The target is a BON domain-containing protein from Paraburkholderia. Its binding site spans helices and strands, with several arginines among the residues facing the binder.

Target sequence: MNNLVKLIGVTVCIALFSPPTFAQQDDSTSQSQVNVKKQVRTLNRQTEYAVRKQLAATKGLSSNGITVVARGGVVTLSGSVTDAPQIQMAEDAAHRAPQVKSVANHIVIREHGS

The starting design is a 65-residue minibinder with two helices: DRDYIEEIIQIIQDIIDYLYDLIDYLEKSKDGGGGEKRKIIIEILEEIVDILEIILEELKDELLQ

A model of the two together, with the target as the first chain:
């Protein structure tokens, strides 16, 4: 079923219409600043990928409920795990990834996914 | 709801990955005629990716708040 594709399509359309209050910080950003921002996003995304790889390689850790966000070497772990030891396991795994300077652990315990 | 935001983040990441794969496919298929039309399509896809990455950054900011 393409319900998820329809949800994604709605989100993209909203962003393309540019609702007037979406955090417009630099409406007149020059082309060189656009390229720098793209490079920063790419580096952050590479860090997130590297952390996800470490999480998936960690035995005993169910990483599919964990969301990884990286900003300038600071990695935030969000989402949920089913057991308390997995919270520390995820933090340790994130520190093993390259380019990670610090980890902010916001993982919670959730037994049934509600 | 933060769980809802986390699900959307994963969906958008999947779309971006798909778009990069499509862009790569189009760049490697230069053997066909219509290279200028293909170049325009690639540019449009790259603009869509840039917009999606901006949306993704805003969702991540909301998650970190």
């Amino acid at each position: 079923m393409n319900n998820l594709v329809k949800l994604i399509g709605v989100t993209v359309c909203i962003a393309l219409f540019s609702p007037p209050t979406f955090a417009q910080q630099d409406d007149s950003t020059s082309q060189s600043q656009v390229n720098v921002k793209k490079q920063v996003r790419t580096l952050n995304r590479q860090t997130e990928y590297a952390v996800r790889k470490q999480l998936a390689a960690t035995k005993g850790l169910s990483s599919n409920g964990i969301t990884v966000v990286a900003r300038g070497g600071v990695v935030t772990l969000s989402g949920s795990v089913t057991d308390a030891p997995q919270i520390q396991m995820a933090e340790d795994a994130a520190h093993r990834a390259p380019q990670v300077k610090s980890v902010a652990n916001h993982i919670v315990i959730r037994e049934h996914g509600s | 709801d933060r769980d809802y935001i986390e699900e959307i983040i994963q969906i958008i990441q999947d779309i971006i990955d798909y778009l990069y794969d499509l862009i790569d496919y189009l760049e490697k298929s230069k053997d066909g005629g219509g290279g200028e039309k293909r170049k325009i399509i690639i540019e449009i896809l790259e603009e869509i990716v840039d917009i999606l990455e901006i949306i993704l950054e805003e969702l991540k900011d909301e998650l970190l708040q």

On the target's helical side are K38, R41, R45, E48 and R52. Its strands supply T67, V69, R71, T76 and S78, and a loop adds R110. All structures and outcomes here are computed from predictions of the interface, not measured. Each variant is compared with the baseline, meaning the best design so far, which at first is the starting design.

The first variant combines I15Y and L63Q, and computed binding goes down. Binder I15 has no steady target contact, while L63, on helix 2, rests against target T67. Glutamine may serve that spot less well than a hydrophobic side chain, but the variant has no reliable pose, so its new contacts are unknown.

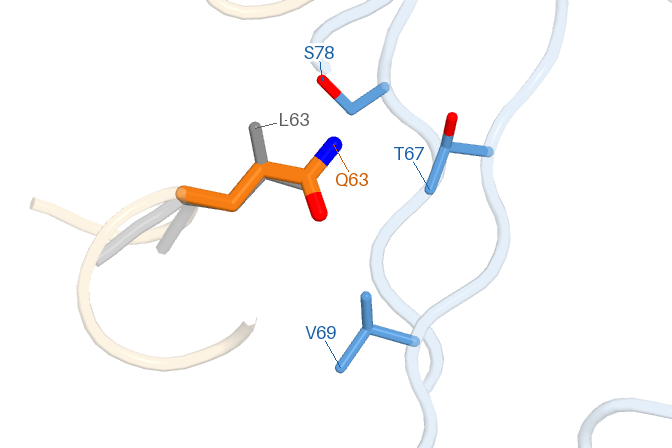
L63Q laid onto the baseline pose near target T67, V69 and S78, with the old side chain gray, the new one orange and target residues blue. These views use one predicted model apiece and draw its polar contacts as dashes; the text counts only contacts that most of the models share.

With I11Y and I15V, both on helix 1, predicted binding stays about the same. Binder I11 only grazes target L4, and neither new side chain holds a steady contact. Binder E53 picks up packing against target R45, to no clear benefit, and the baseline stays.

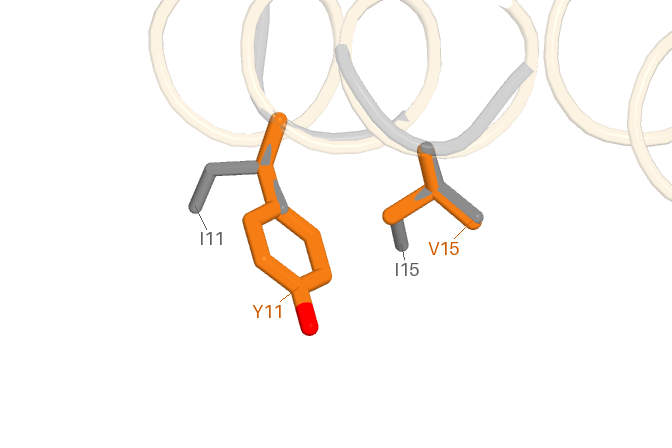
I11Y and I15V with the old binder laid onto the new pose, and no target residue near enough to draw.

E53F, E57K and E58L together give a poorer predicted binder. In the baseline, binder E53 forms a salt bridge with target R41 and E57 forms one with R71, while E58 has no regular partner. The variant cannot be placed with confidence, but removing acids and adding a lysine beside arginines is a plausible cause.

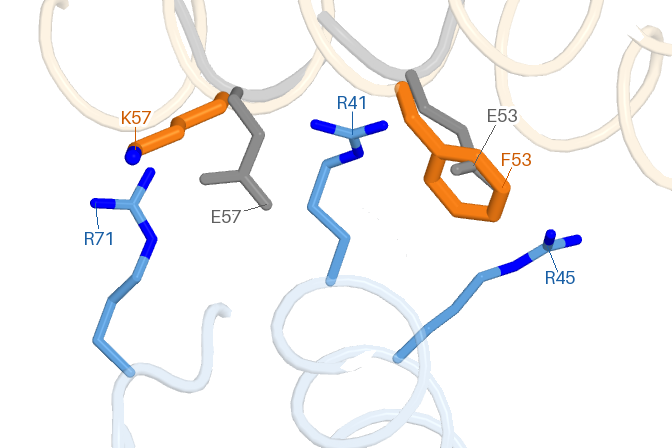
E53F and E57K laid onto the baseline pose, with target R41, R45 and R71.

Next come D3N, L52I and K60R, and the modelled interaction gets weaker, with no dependable pose. Binder D3 pairs with target R110, a salt bridge that neutral asparagine cannot make. Binder K60 pairs with target E48 and lies against V69, where arginine would keep the charge but change the shape. Binder L52 makes no steady contact.

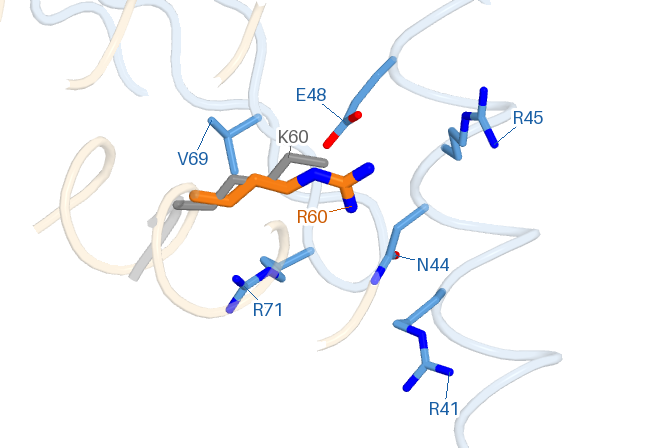
K60R laid onto the baseline pose, among target R41, R45, E48, V69 and R71.

The variant carrying Y20W and E57V is predicted to bind more weakly. Binder Y20 leans on target R45, and E57 packs against R41 as well as making a salt bridge and a backbone hydrogen bond with R71. Valine cannot supply that charge pairing, though with an uncertain pose the tryptophan could also be responsible.

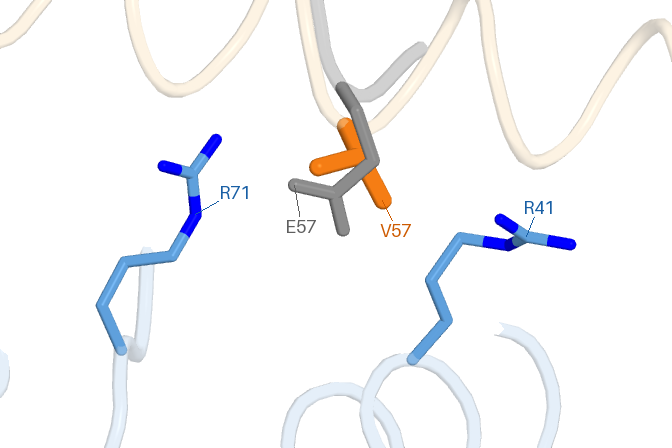
E57V laid onto the baseline pose beside target R41 and R71.

Pairing E58Q with L63R sends computed binding down. Binder E58 has no steady contact to lose, so suspicion falls on L63, whose packing against target T67 is again handed to a polar side chain. No trustworthy pose emerges to confirm this.

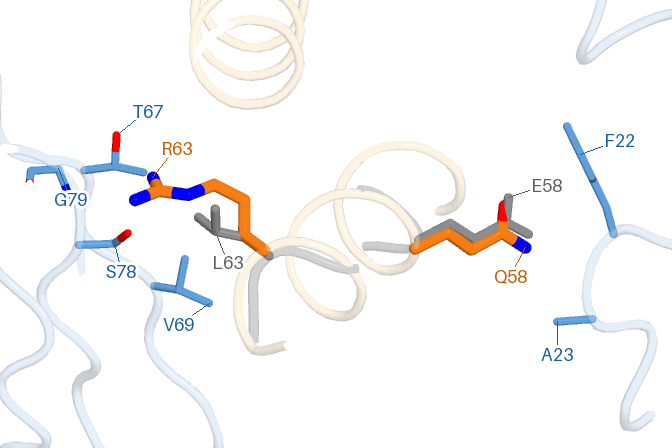
L63R and E58Q laid onto the baseline pose, with target residues including T67, V69 and S78.

Y20W returns with I54L and L64D, and the result is a poorer predicted binder whose placement is unresolved. Binder I54 only brushes target R41, but L64 sits on V69 and T76. Putting a charge on that partly hydrophobic strand surface is probably costly, and the larger ring at position 20 may contribute too.

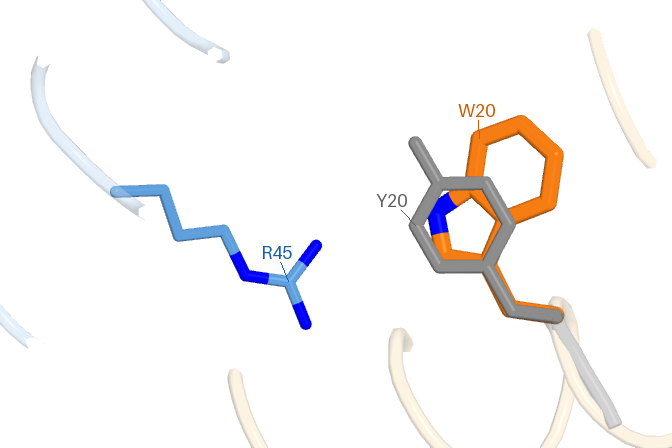
Y20W laid onto the baseline pose next to target R45.

With Q10L and Q13H, the modelled interaction weakens. Binder Q10 lies lightly against target I66 and T67, and Q13 hydrogen-bonds to R52. Leucine has no side-chain hydrogen bonding, and histidine is more rigid than glutamine. Either could matter, but the pose is too doubtful to tell.

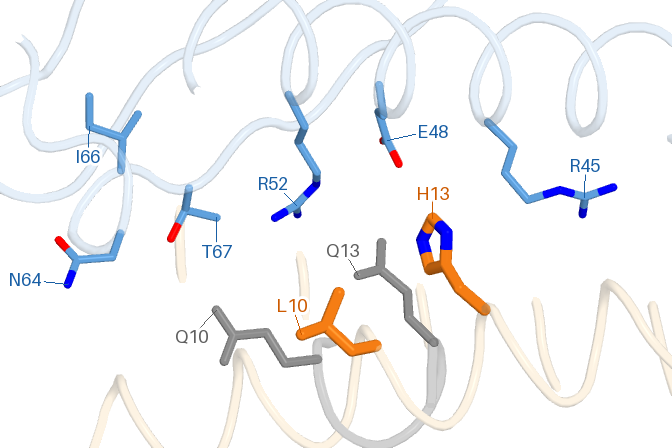
Q13H and Q10L, with target residues including E48, R52, I66 and T67.

Combining Q13E, Y20H and K60D lowers computed binding and leaves no convincing pose. The substitutions disturb the binder's contacts with target R52, R45 and E48, respectively. The clearest chemical concern is K60D, which would put an acid next to target E48 in place of a salt bridge.

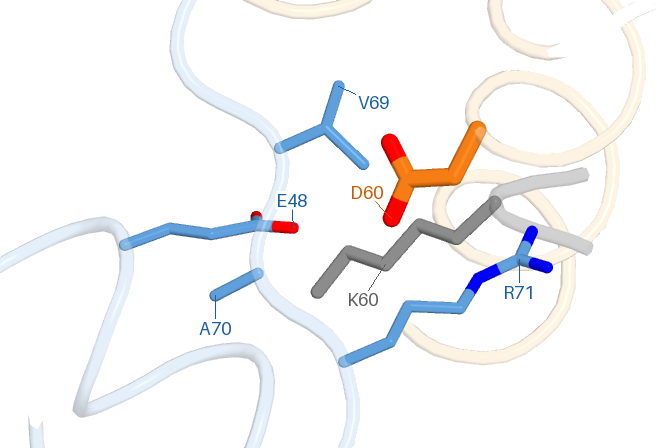
K60D with target E48, V69, A70 and R71.

L52D with K60R is predicted to bind more weakly, again without a reliable placement. Binder L52 has no steady target contact, but aspartate there could destabilize the binder's own fold. Arginine may also fit less well than lysine by target E48 and V69, though neither K60R variant tests it alone.

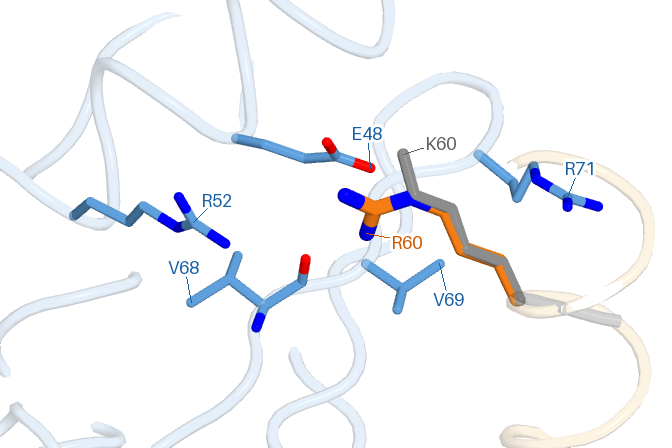
K60R laid onto the baseline pose near target E48, R52, V69 and R71.

For Y4I, Q13S and E57R, the modelled interaction gets weaker. Binder Y4 has no regular contact, serine may be too short to reach target R52 as Q13 does, and E57R would face target R41 and R71 with their own charge. These remain inferences, since the pose is uncertain.

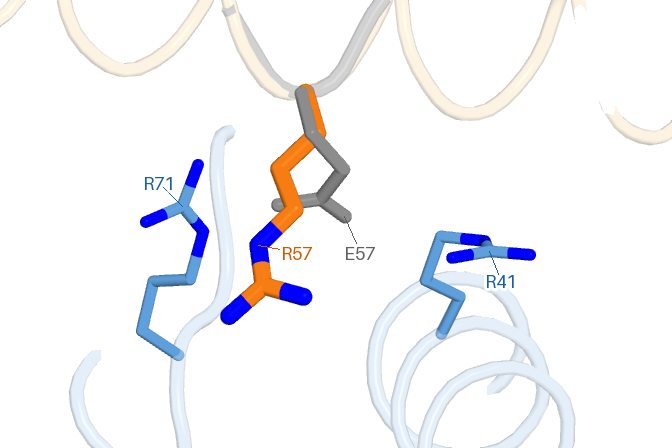
E57R laid onto the baseline pose, with target R41 and R71.

E6G, I11Q and E53K make a poorer predicted binder with no settled pose. Binder E6 packs on target T67 and hydrogen-bonds to S78 and the G79 backbone. Glycine removes that side chain and tends to loosen helices, while E53K reverses the charge facing target R41. Both look more consequential than the change at peripheral I11.

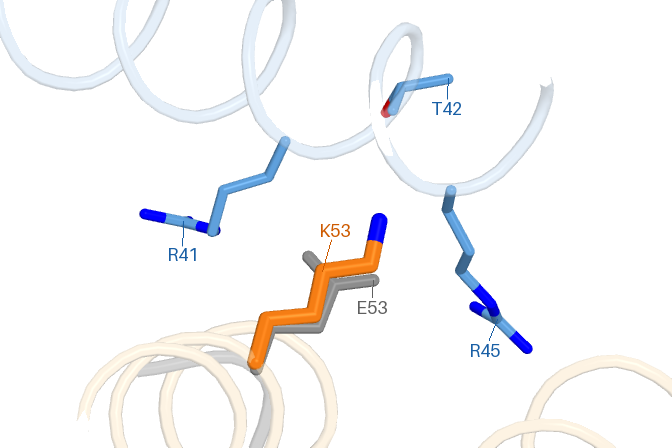
E53K laid onto the baseline pose beside target R41, T42 and R45.

With E53Q and I55T, computed binding drops. Glutamine is close to glutamate in size but cannot form binder E53's salt bridge with target R41, which suggests the charge matters. However, the pose is unreliable, and although binder I55 has no steady target contact, threonine there might weaken the helix.

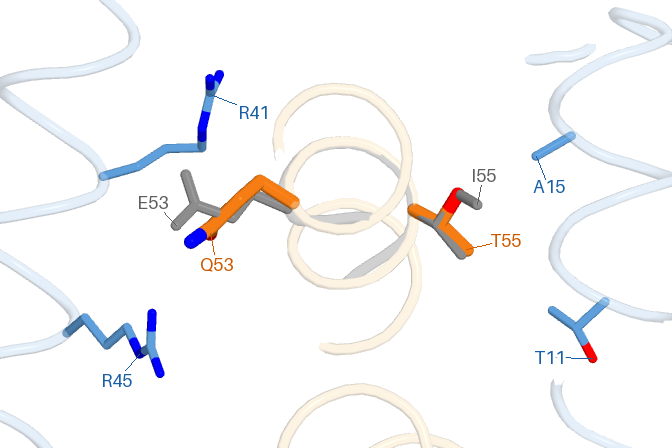
E53Q and I55T laid onto the baseline pose, with target T11, A15, R41 and R45.

The variant with I8M and Y20E is predicted to bind more tightly. Binder position 8 has no steady contact before or after. At position 20, tyrosine's packing against target R45 gives way to a glutamate salt bridge with the same arginine. That is the likelier source of the gain, and an option the earlier tryptophan and histidine lacked. Both substitutions enter the baseline.

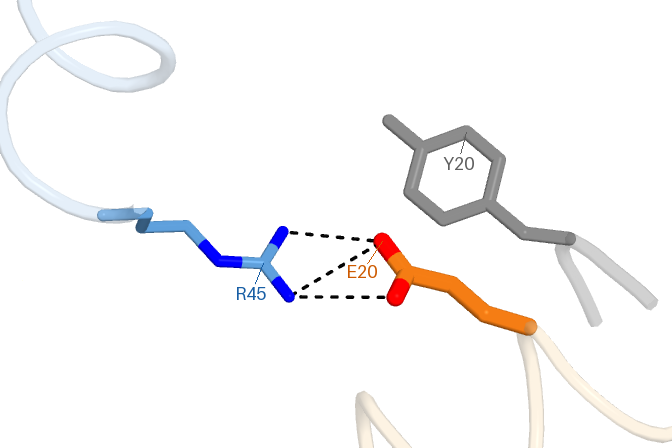
Y20E beside target R45.

Adding Q10R and Y18I makes the modelled interaction much stronger. In the current baseline, binder Q10 hydrogen-bonds to target T67 and the I66 backbone. R10 keeps a hydrogen bond to T67, bonds to the G65 backbone instead, and packs along G65 and T67. A long hydrogen-bond donor seems to suit this strand edge. Binder position 18 has no steady contact either way.

The pose also shifts. Binder E6 gains a backbone hydrogen bond with target T67, I9 settles on V69, and K60 bonds to the A70 backbone, while E53 loses its packing on R41 and L64 loses its packing on R71. The gain may owe much to this rearrangement, and both substitutions are carried forward.

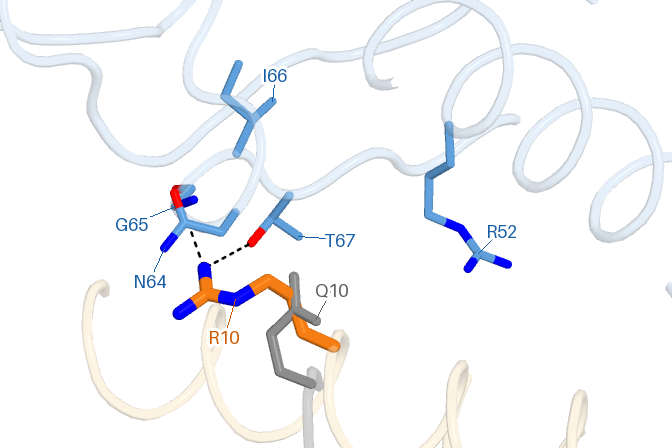
Q10R with target R52, N64, G65, I66 and T67.

L45H, E47Q and E53D then give a better predicted binder. Binder L45 had no steady contact, whereas H45 packs against and hydrogen-bonds to target T11. D53 keeps the salt bridges that E53 now makes with target R41 and R45, and packs on R41 as well as R45. Unlike the earlier replacements there, it retains the negative charge. Position 47 stays out of steady contact, and a shift in pose brings binder L56 onto target R45. The three substitutions join the baseline together, with the credit undivided.

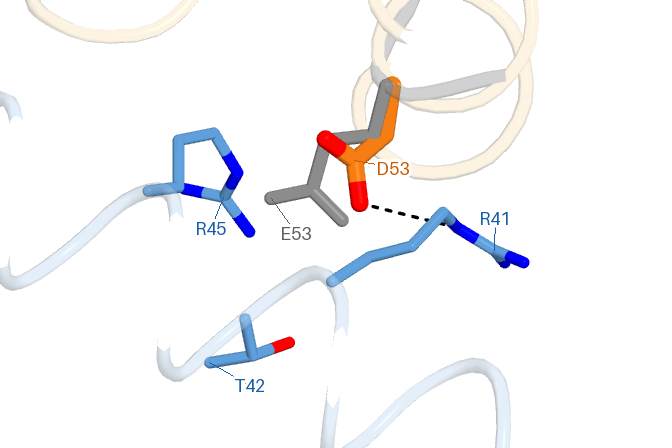
E53D with the old binder laid onto the new pose, near target R41, T42 and R45.

With E58I and K60F, computed binding goes down sharply. Binder position 58 has no steady contact in either form. F60 packs on target V69 and T76 but gives up lysine's salt bridge to E48 and hydrogen bond to the A70 backbone. Removing a positive charge near target R71 apparently does not compensate.

As the pose moves, binder E46, V49 and D50 gain contacts with target R41. Meanwhile E6 loses its backbone bond with T67, I9 leaves V69, and R10 no longer packs on G65. The baseline is kept.

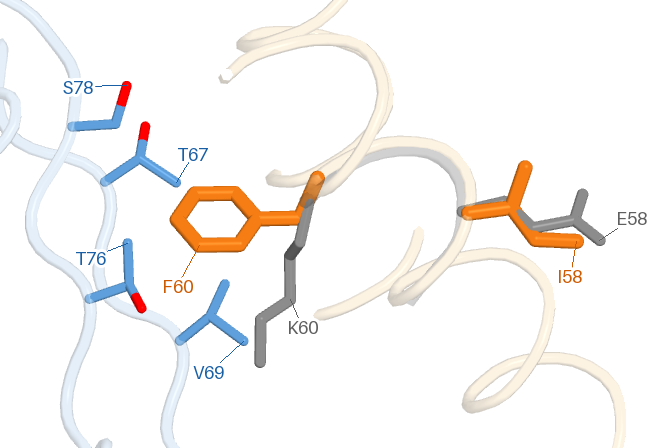
K60F and E58I with the old binder laid onto the new pose, near target T67, V69, T76 and S78.

The best design overall carries I8M, Q10R, Y18I, Y20E, L45H, E47Q and E53D. It is a far better predicted binder than the start, and its interface is modelled with confidence.

Final sequence: DRDYIEEMIRIIQDIIDILEDLIDYLEKSKDGGGGEKRKIIIEIHEQIVDILDIILEELKDELLQ

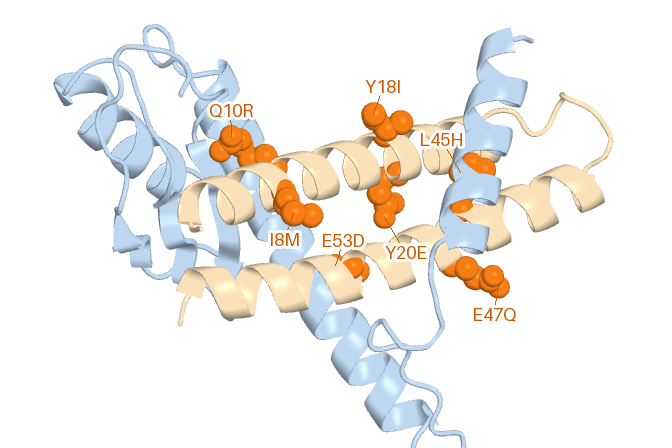
The final complex, with the target pale blue, the binder pale orange and side chains that differ from the start as orange spheres.

The predictions favor acids facing this target's basic residues: binder D3 at R110, D17 at R52, E20 at R45, D50 at K38, D53 at R41 and R45, and E57 and D61 at R71. Along the target's strands they favor hydrogen bonding from binder E6, R10 and Q13, with hydrophobic I9, L63 and L64 covering V69. Binder position 60 appears to suit lysine, which reaches both target E48 and the A70 backbone. Against the target's N-terminal helix, binder H45 bonds to T11, while L22, I41, I44 and I48 provide packing that no substitution tested directly.

The changes to avoid, going by predicted binding, are neutralizing or reversing the acids at binder positions 53 and 57, replacing K60 or Q13, and putting polar or charged side chains at 63 and 64. Every variant altered several positions at once, so these patterns are firmer than the verdict on any single substitution.